# A nanobody against uroporphyrin-III C-methyltransferase

The starting design is a nanobody that sits on a bacterial uroporphyrin-III C-methyltransferase using all three CDR loops. CDR1 lies against a helix near the end of the target chain, while CDR3 touches both that helix and a strand near the beginning. Every verdict on binding here is a prediction, and the structures too are computed rather than measured.

Target sequence: MSDIRIKRIYEPASDDDGTRVLVDRLWPRGMRKEDAKLSLWMKEIAPSNELRKQFSHMPSRFADFTGHYHQELSANPDAVARMKELMAKGRVTLLYAAHDTEHNHALVLADYLHSH

Starting nanobody: EVQLVESGGGLVQPGGSLRLSCAASGRIVIISSMAWYRQAPGKGRELVAGITSGGSTKYADSVKGRFTISRDNAKNTLYLQMNSLRPEDTAVYYCAAKVLRPSPGSGNILTYFDYWGQGTLVTVSS

Modelled complex:
């Protein structure tokens, strides 16, 4: 059903990206707005600042982070519904700034959107 | 690569209890769901219990009220508490996980992969 992808915002934009949605709460360092080629900045779906600080980009904390972020997403049905409307129209690429491509919130969000 | 290793099987008398564990290790990104399956001699593999990353559970009718599935997200470990065991519970018990990973060759495409452990034998006999 859903064609959802993730991509670091610092990778070059591609026509294959479809709707490009930034899912970070804060603007990525060193990224100019004209270069980001965003369709949408949906900061309200990003993890809370408190949760991001608890995670601190530590892979050992990722499982715990995943559970807490699920709770935040379940409490934010309006943002989830808005994302699902975009997914119904075509491919959505979730953009994120974090360096770790295997332990980041965009993966958790993609899994959540597939499961709910 | 992700590996699942079960433990806690063994021989137990009817009415007894066992606690199975399944440790997930390796390149773990997102474990979307985990489950216990079992296979008795000469029979097909059947779902015993499943649990999602959000904590939702399901159970086969034959084990409801006797078995409890749980997971420790911090340790990537799945458990099955088995109480009031019966001879018909005798089987090899397998841990299974559905893991979301970037596809080989394209890190931007996400794919679910199924992983299985090698199984642990539970024998319920006098």
């Amino acid at each position: 059903m859903s064609d959802i992808r993730i991509k670091r915002i610092y990778e070059p934009a591609s026509d294959d990206d479809g709707t490009r949605v930034l899912v970070d709460r804060l603007w990525p360092r060193g990224m100019r707005k004209e270069d980001a080629k965003l369709s949408l900045w949906m900061k309200e779906i990003a993890p809370s600042n408190e949760l991001r600080k608890q995670f601190s980009h530590m892979p050992s904390r990722f499982a715990d982070f995943t559970g807490h972020y699920h709770q935040e997403l379940s409490a934010n049905p309006d943002a989830v519904a808005r994302m699902k409307e975009l997914m119904a129209k075509g491919r959505v690429t979730l953009l994120y700034a974090a360096h770790d491509t295997e332990h980041n919130h965009a993966l958790v969000l993609a899994d959540y959107l597939h499961s709910h | 690569e992700v590996q699942l290793v079960e433990s806690g099987g063994g021989l137990v008398q009817p009415g007894g209890s066992l606690r199975l564990s399944c440790a997930a290790s390796g390149r773990i990104v997102i474990i979307s769901s985990m489950a216990w399956y079992r296979q008795a001699p000469g029979k097909g593999r059947e779902l015993v219990a499943g649990i999602t990353s959000g904590g939702s559970t399901k159970y086969a009718d034959s084990v409801k009220g006797r078995f409890t599935i749980s997971r420790d997200n911090a340790k990537n470990t799945l458990y099955l508490q088995m109480n009031s065991l019966r001879p018909e519970d005798t089987a090899v018990y397998y841990c299974a996980a559905k893991v979301l990973r970037p596809s080989p060759g394209s890190g931007n495409i996400l794919t679910y992969f199924d992983y299985w452990g090698q199984g642990t034998l539970v024998t319920v006999s006098s």

Residues are numbered sequentially along each chain, without an antibody scheme. On the target helix, D111 forms hydrogen bonds with binder S32 and Y112, and L107 meets binder V29, I30 and L110. Binder N108 pairs its backbone with I6 in the target strand, and binder R27 forms a salt bridge with target E102. Each candidate is made from the best design so far, called the template, and compared with it.

## CDR1 and CDR3 across the helix and strand

What happens when CDR1 takes I28Q and I30K?

The modelled interaction gets much weaker. Binder I28 only grazes target H103, but I30 nestles against target F62, L107, V108 and D111. The candidate has no reliable pose, so its contacts are unknown. Putting a charged lysine in that largely hydrophobic patch is a plausible cost, though the two substitutions are not tested apart.

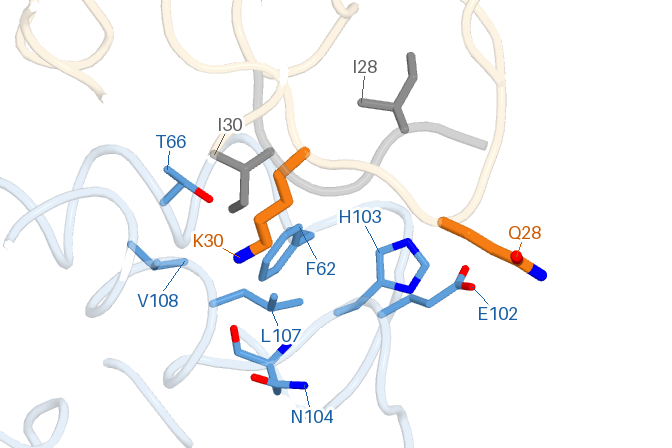
I30K and I28Q overlaid on the template's pose near target F62, H103, L107 and V108, with old side chains in gray, new ones in orange and target residues in blue. Dashes in these pictures mark polar contacts in a single prediction; the discussion ignores those that don't recur across predictions.

How does L110W in CDR3 fare?

It weakens the modelled interaction sharply. Binder L110 rests against target I6 and L107, linking the strand and the helix. With tryptophan there, the nanobody cannot be placed with confidence, which suggests that the larger ring is hard to accommodate in this template.

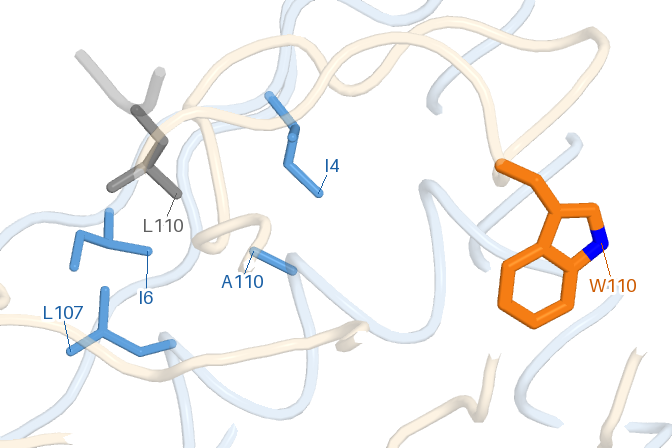
L110W overlaid on the template's pose beside target I4, I6, L107 and A110.

And if V29Y in CDR1 accompanies L110W?

The modelled interaction is weaker than the template's. Binder V29 touches target E102 and L107, so both substitutions add aromatic bulk around the same target leucine. The loss is smaller than with L110W alone, but without a trustworthy pose the contacts cannot say why.

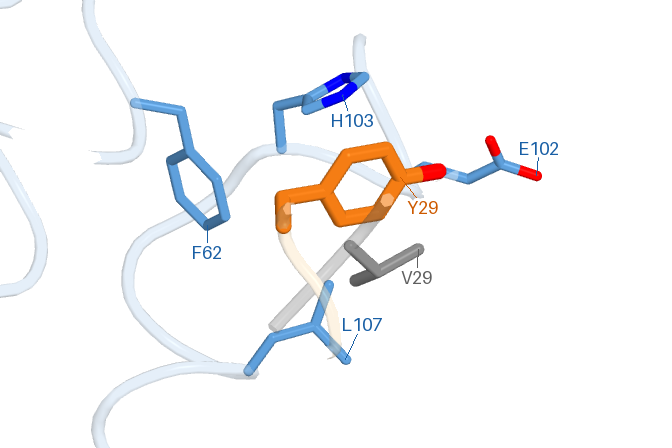
V29Y overlaid on the template's pose near target F62, E102, H103 and L107.

What comes of L100I and I109L, both in CDR3?

The pair weakens the modelled interaction. In the template, binder L100 lies against target D111 and binder I109 against target R5, while the candidate's placement is uncertain. Leucine and isoleucine are equal in size but branch differently, so shape may matter at one or both positions.

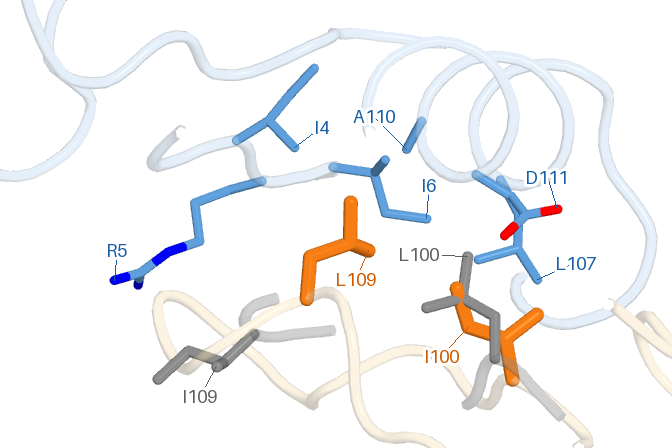
L100I and I109L with target R5, I6, L107 and D111.

What does Y112N do in the binder's CDR3?

It leaves the modelled interaction far weaker. The tyrosine hydrogen-bonds to target D111 and leans on target H114. No dependable pose emerges with asparagine, which is polar too but probably lacks the reach and broad surface to do both jobs. The starting design remains the template.

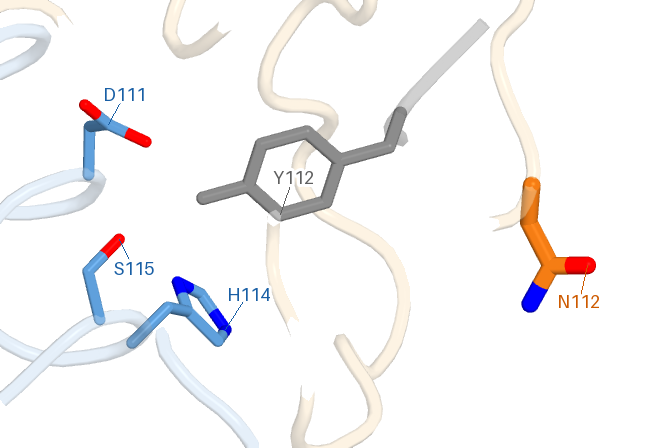
Y112N overlaid on the template's pose beside target D111, H114 and S115.

## CDR1 and CDR2 toward the end of the helix

How do S33K in CDR1 and G54A in CDR2 affect the design?

The modelled interaction gets stronger, and both substitutions enter the template. Binder S33 has no consistent partner, whereas K33 reaches target S115. Binder G54 only brushes target H70, whereas A54 sits against H70 and the target's own Y112. Elsewhere, binder L100 gains target L107, and binder L110 trades target I6 for A110. Both new side chains offer more surface for packing, which may explain the gain, but neither can be credited alone.

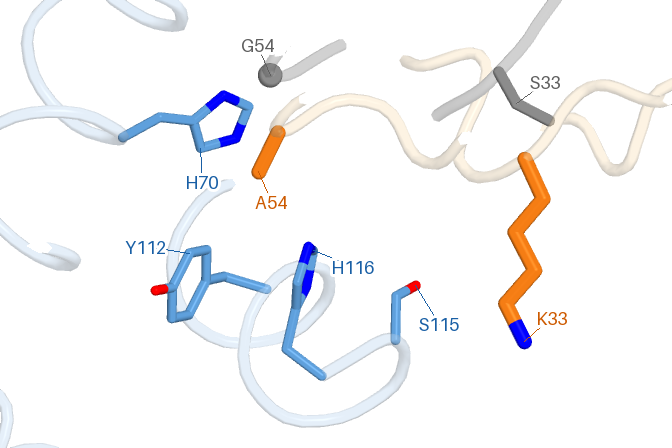
G54A and S33K with target H70, Y112, S115 and H116.

What follows from S32D in CDR1?

A large drop in modelled strength follows. Binder S32 hydrogen-bonds to target D111 and S115 in this template. Aspartate gives up the hydroxyl donor and would bring a negative charge next to target D111. Repulsion is a likely reason, although there is no reliable pose to show it.

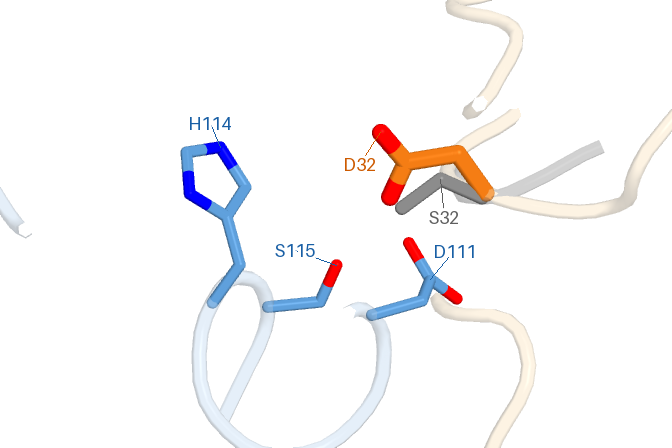
S32D overlaid on the template's pose near target D111, H114 and S115.

What about V29L with S32Y in the same loop?

Together they make the modelled interaction much weaker. Binder V29 now only skims target F62, E102 and L107, while S32 bonds to target D111 and S115. The new contacts are uncertain. Tyrosine keeps a hydroxyl but carries it on a large ring, perhaps too large for the serine's place, and V29L may contribute as well.

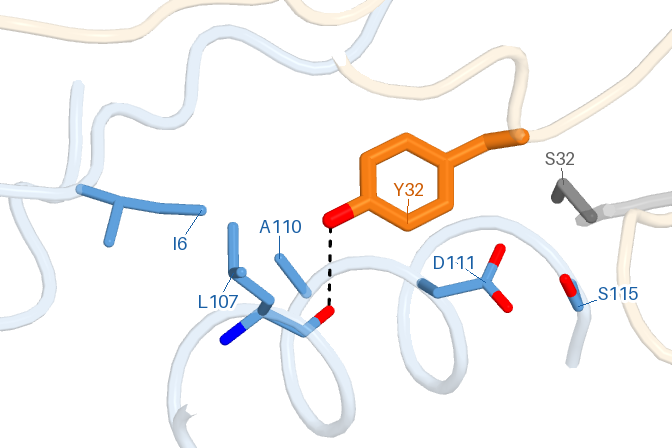
S32Y with target I6, L107, A110, D111 and S115.

## The strand edge and CDR1

Where do I30V in CDR1 and N108Y in CDR3 lead?

They lead to a far weaker modelled interaction. Valine shortens the side chain that meets target F62, L107, V108 and D111. Tyrosine enlarges the one beside target I6 and K7, where binder N108 makes its backbone hydrogen bond. Lost packing or awkward bulk could be responsible, but the candidate has no clear pose to distinguish them.

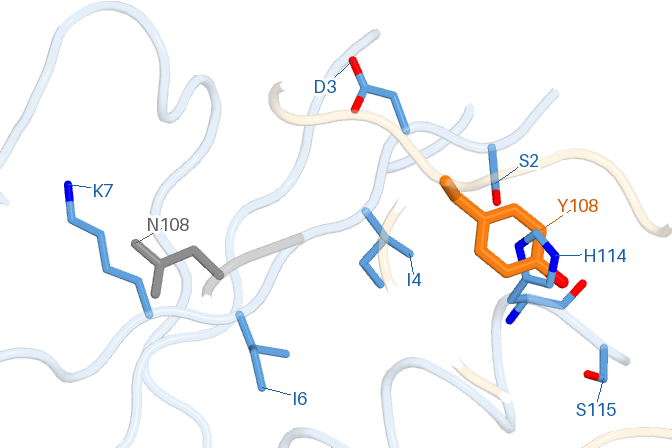
N108Y overlaid on the template's pose near target I4, I6 and K7.

What is the effect of N108I on its own?

It strengthens the modelled interaction and is carried forward. Binder I108 keeps both the backbone hydrogen bond and the packing with target I6, while exchanging target K7 for T101. Backbone pairing does not require asparagine, and a compact hydrophobic side chain seems to suit the carbon surfaces of target I6 and T101.

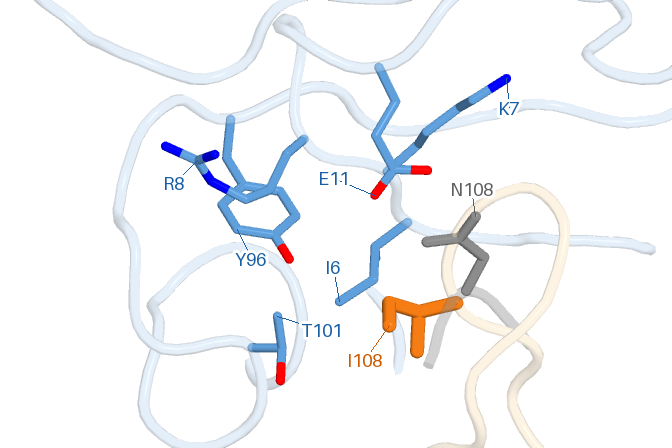
N108I with target I6, K7, E11, Y96 and T101.

How does the template respond to V29T and I108Y?

Its modelled interaction weakens greatly. Binder T29 touches target E102 just as valine does. Binder Y108 retains the backbone bond to target I6, but lies against K7 instead of I6 and T101. Binder A54 also loses target Y112, and binder L110 loses target L107. The contacts point toward tyrosine fitting poorly at 108, though it is never tested alone.

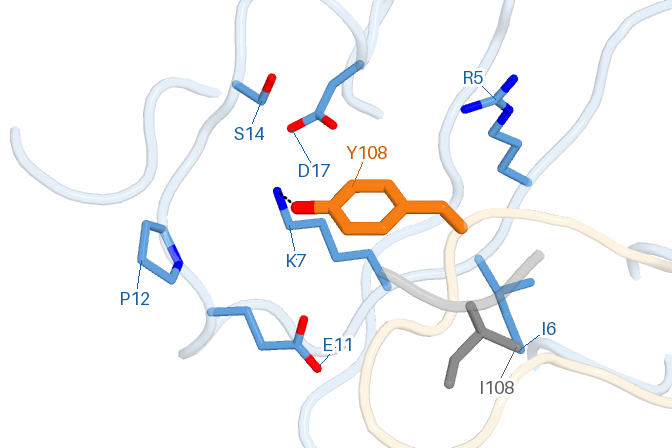
I108Y with target R5, I6, K7 and E11.

## CDR3 between strand and helix, with CDR2 at the rim

What does L110W do now that the template carries K33, A54 and I108?

The modelled interaction gets weaker, so leucine stays. Binder L110 contacts target L107 and A110. W110 instead spreads over target I6, T101, E102 and L107, pairs its backbone with I6 and hydrogen-bonds to the backbone of T101.

The nanobody also shifts. Binder T52 and S53 gain target S115, and binder L100 gains target I6. In CDR1, however, V29 loses target E102, I30 loses target V108, and S32 loses its bond to target S115. These losses may outweigh the gains in this candidate.

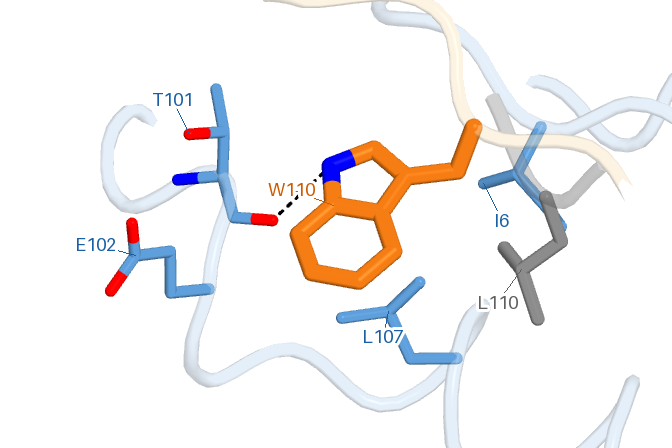
L110W with target I6, T101, E102 and L107, the earlier binder overlaid on the new pose.

What results from S106N and Y112K in CDR3?

The modelled interaction comes out much weaker. Binder S106 makes only glancing contacts, whereas N106 hydrogen-bonds to target R5, K7, S14 and D17. Binder K112 still touches target H114 but lacks the tyrosine's bond to D111, and binder P102 loses target L107. Exposed hydrogen bonds compete with water, so the new ones may be too little to repay the loss of the tyrosine.

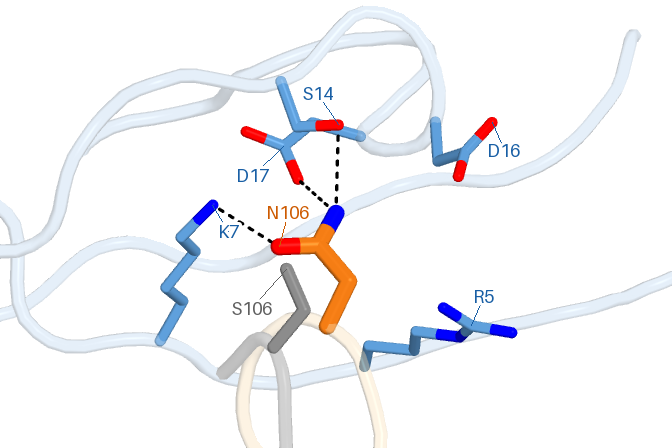
S106N with target R5, K7, S14, D16 and D17.

And when L110W is paired with F113K in CDR3?

The modelled interaction grows stronger, and this candidate becomes the template. Binder W110 again bonds to the backbones of target I6 and T101, and it rests against I6, E102 and L107. The pose shifts with the same CDR1 losses as for L110W alone, while binder K33 gains target H114 and binder T52 touches target S115 and bonds to its backbone.

Since L110W alone weakens the prediction on the same template, F113K makes the difference when tryptophan is present. Neither F113 nor K113 holds a lasting contact with the target, so the contacts do not explain how.

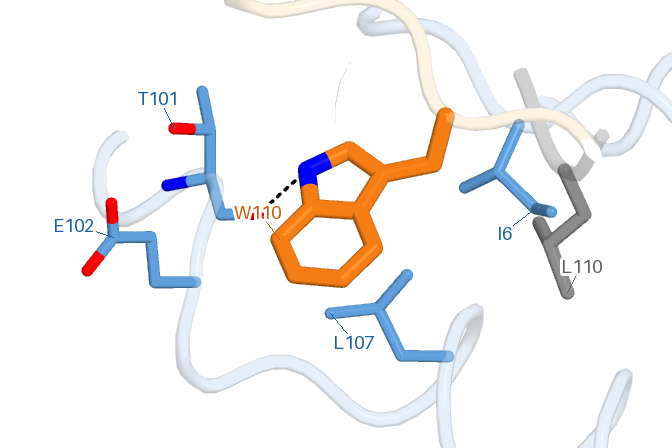
L110W beside target I6, T101, E102 and L107, with the earlier binder superimposed on the new pose.

What do S56R in CDR2 and Y112F in CDR3 bring?

They weaken the modelled interaction by a wide margin. Binder S56 scarcely reaches target S115, while R56 lies against target H116. In the template, binder Y112 hydrogen-bonds to target H114 and the backbone of A110. F112 touches target I4, A110 and H114 but has no hydroxyl to make those bonds. Binder A54 also loses target S115, and W110 loses its bond to target T101. The missing hydroxyl is a likely cause, though S56R may share the blame.

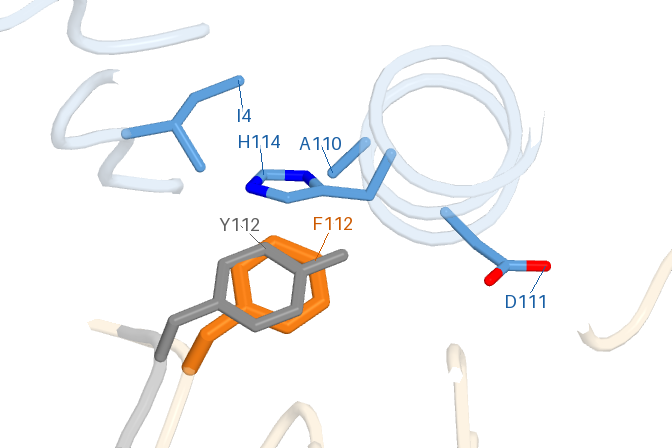
Y112F with target I4, A110, D111 and H114.

## The whole interface

The best design carries S33K, G54A, N108I, L110W and F113K. Its interface is confidently predicted, and its modelled interaction is far stronger than that of the starting design.

Final nanobody: EVQLVESGGGLVQPGGSLRLSCAASGRIVIISKMAWYRQAPGKGRELVAGITSAGSTKYADSVKGRFTISRDNAKNTLYLQMNSLRPEDTAVYYCAAKVLRPSPGSGIIWTYKDYWGQGTLVTVSS

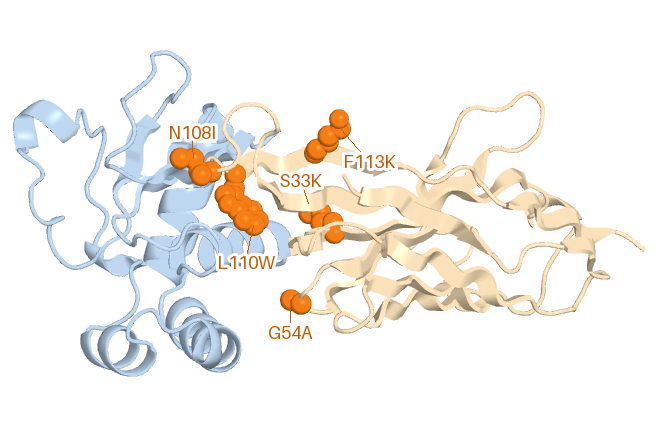
The final complex, with the target in pale blue, the binder in pale orange and the side chains that differ from the start as orange spheres.

Along the target helix, the predictions favor hydrophobic side chains at binder I30 and L100 against target L107, and small hydroxyl groups at binder S32 and S53 for target D111. At the helix end, they favor the binder pair K33 and A54, and a tyrosine at binder 112 that supplies both a ring and a hydroxyl. Binder R27 provides a salt bridge to target E102, though no alternative is tested.

Toward the target strand, they favor backbone pairing with target I6, compact hydrophobic residues at binder 108 and 109, and W110 when K113 comes with it. They disfavor an acid at binder 32, asparagine at 112 and L110W by itself. Judging from paired substitutions only, they also discourage charging or shortening binder I30, placing tyrosine at 32 or 108, and replacing binder Y112 with lysine or phenylalanine.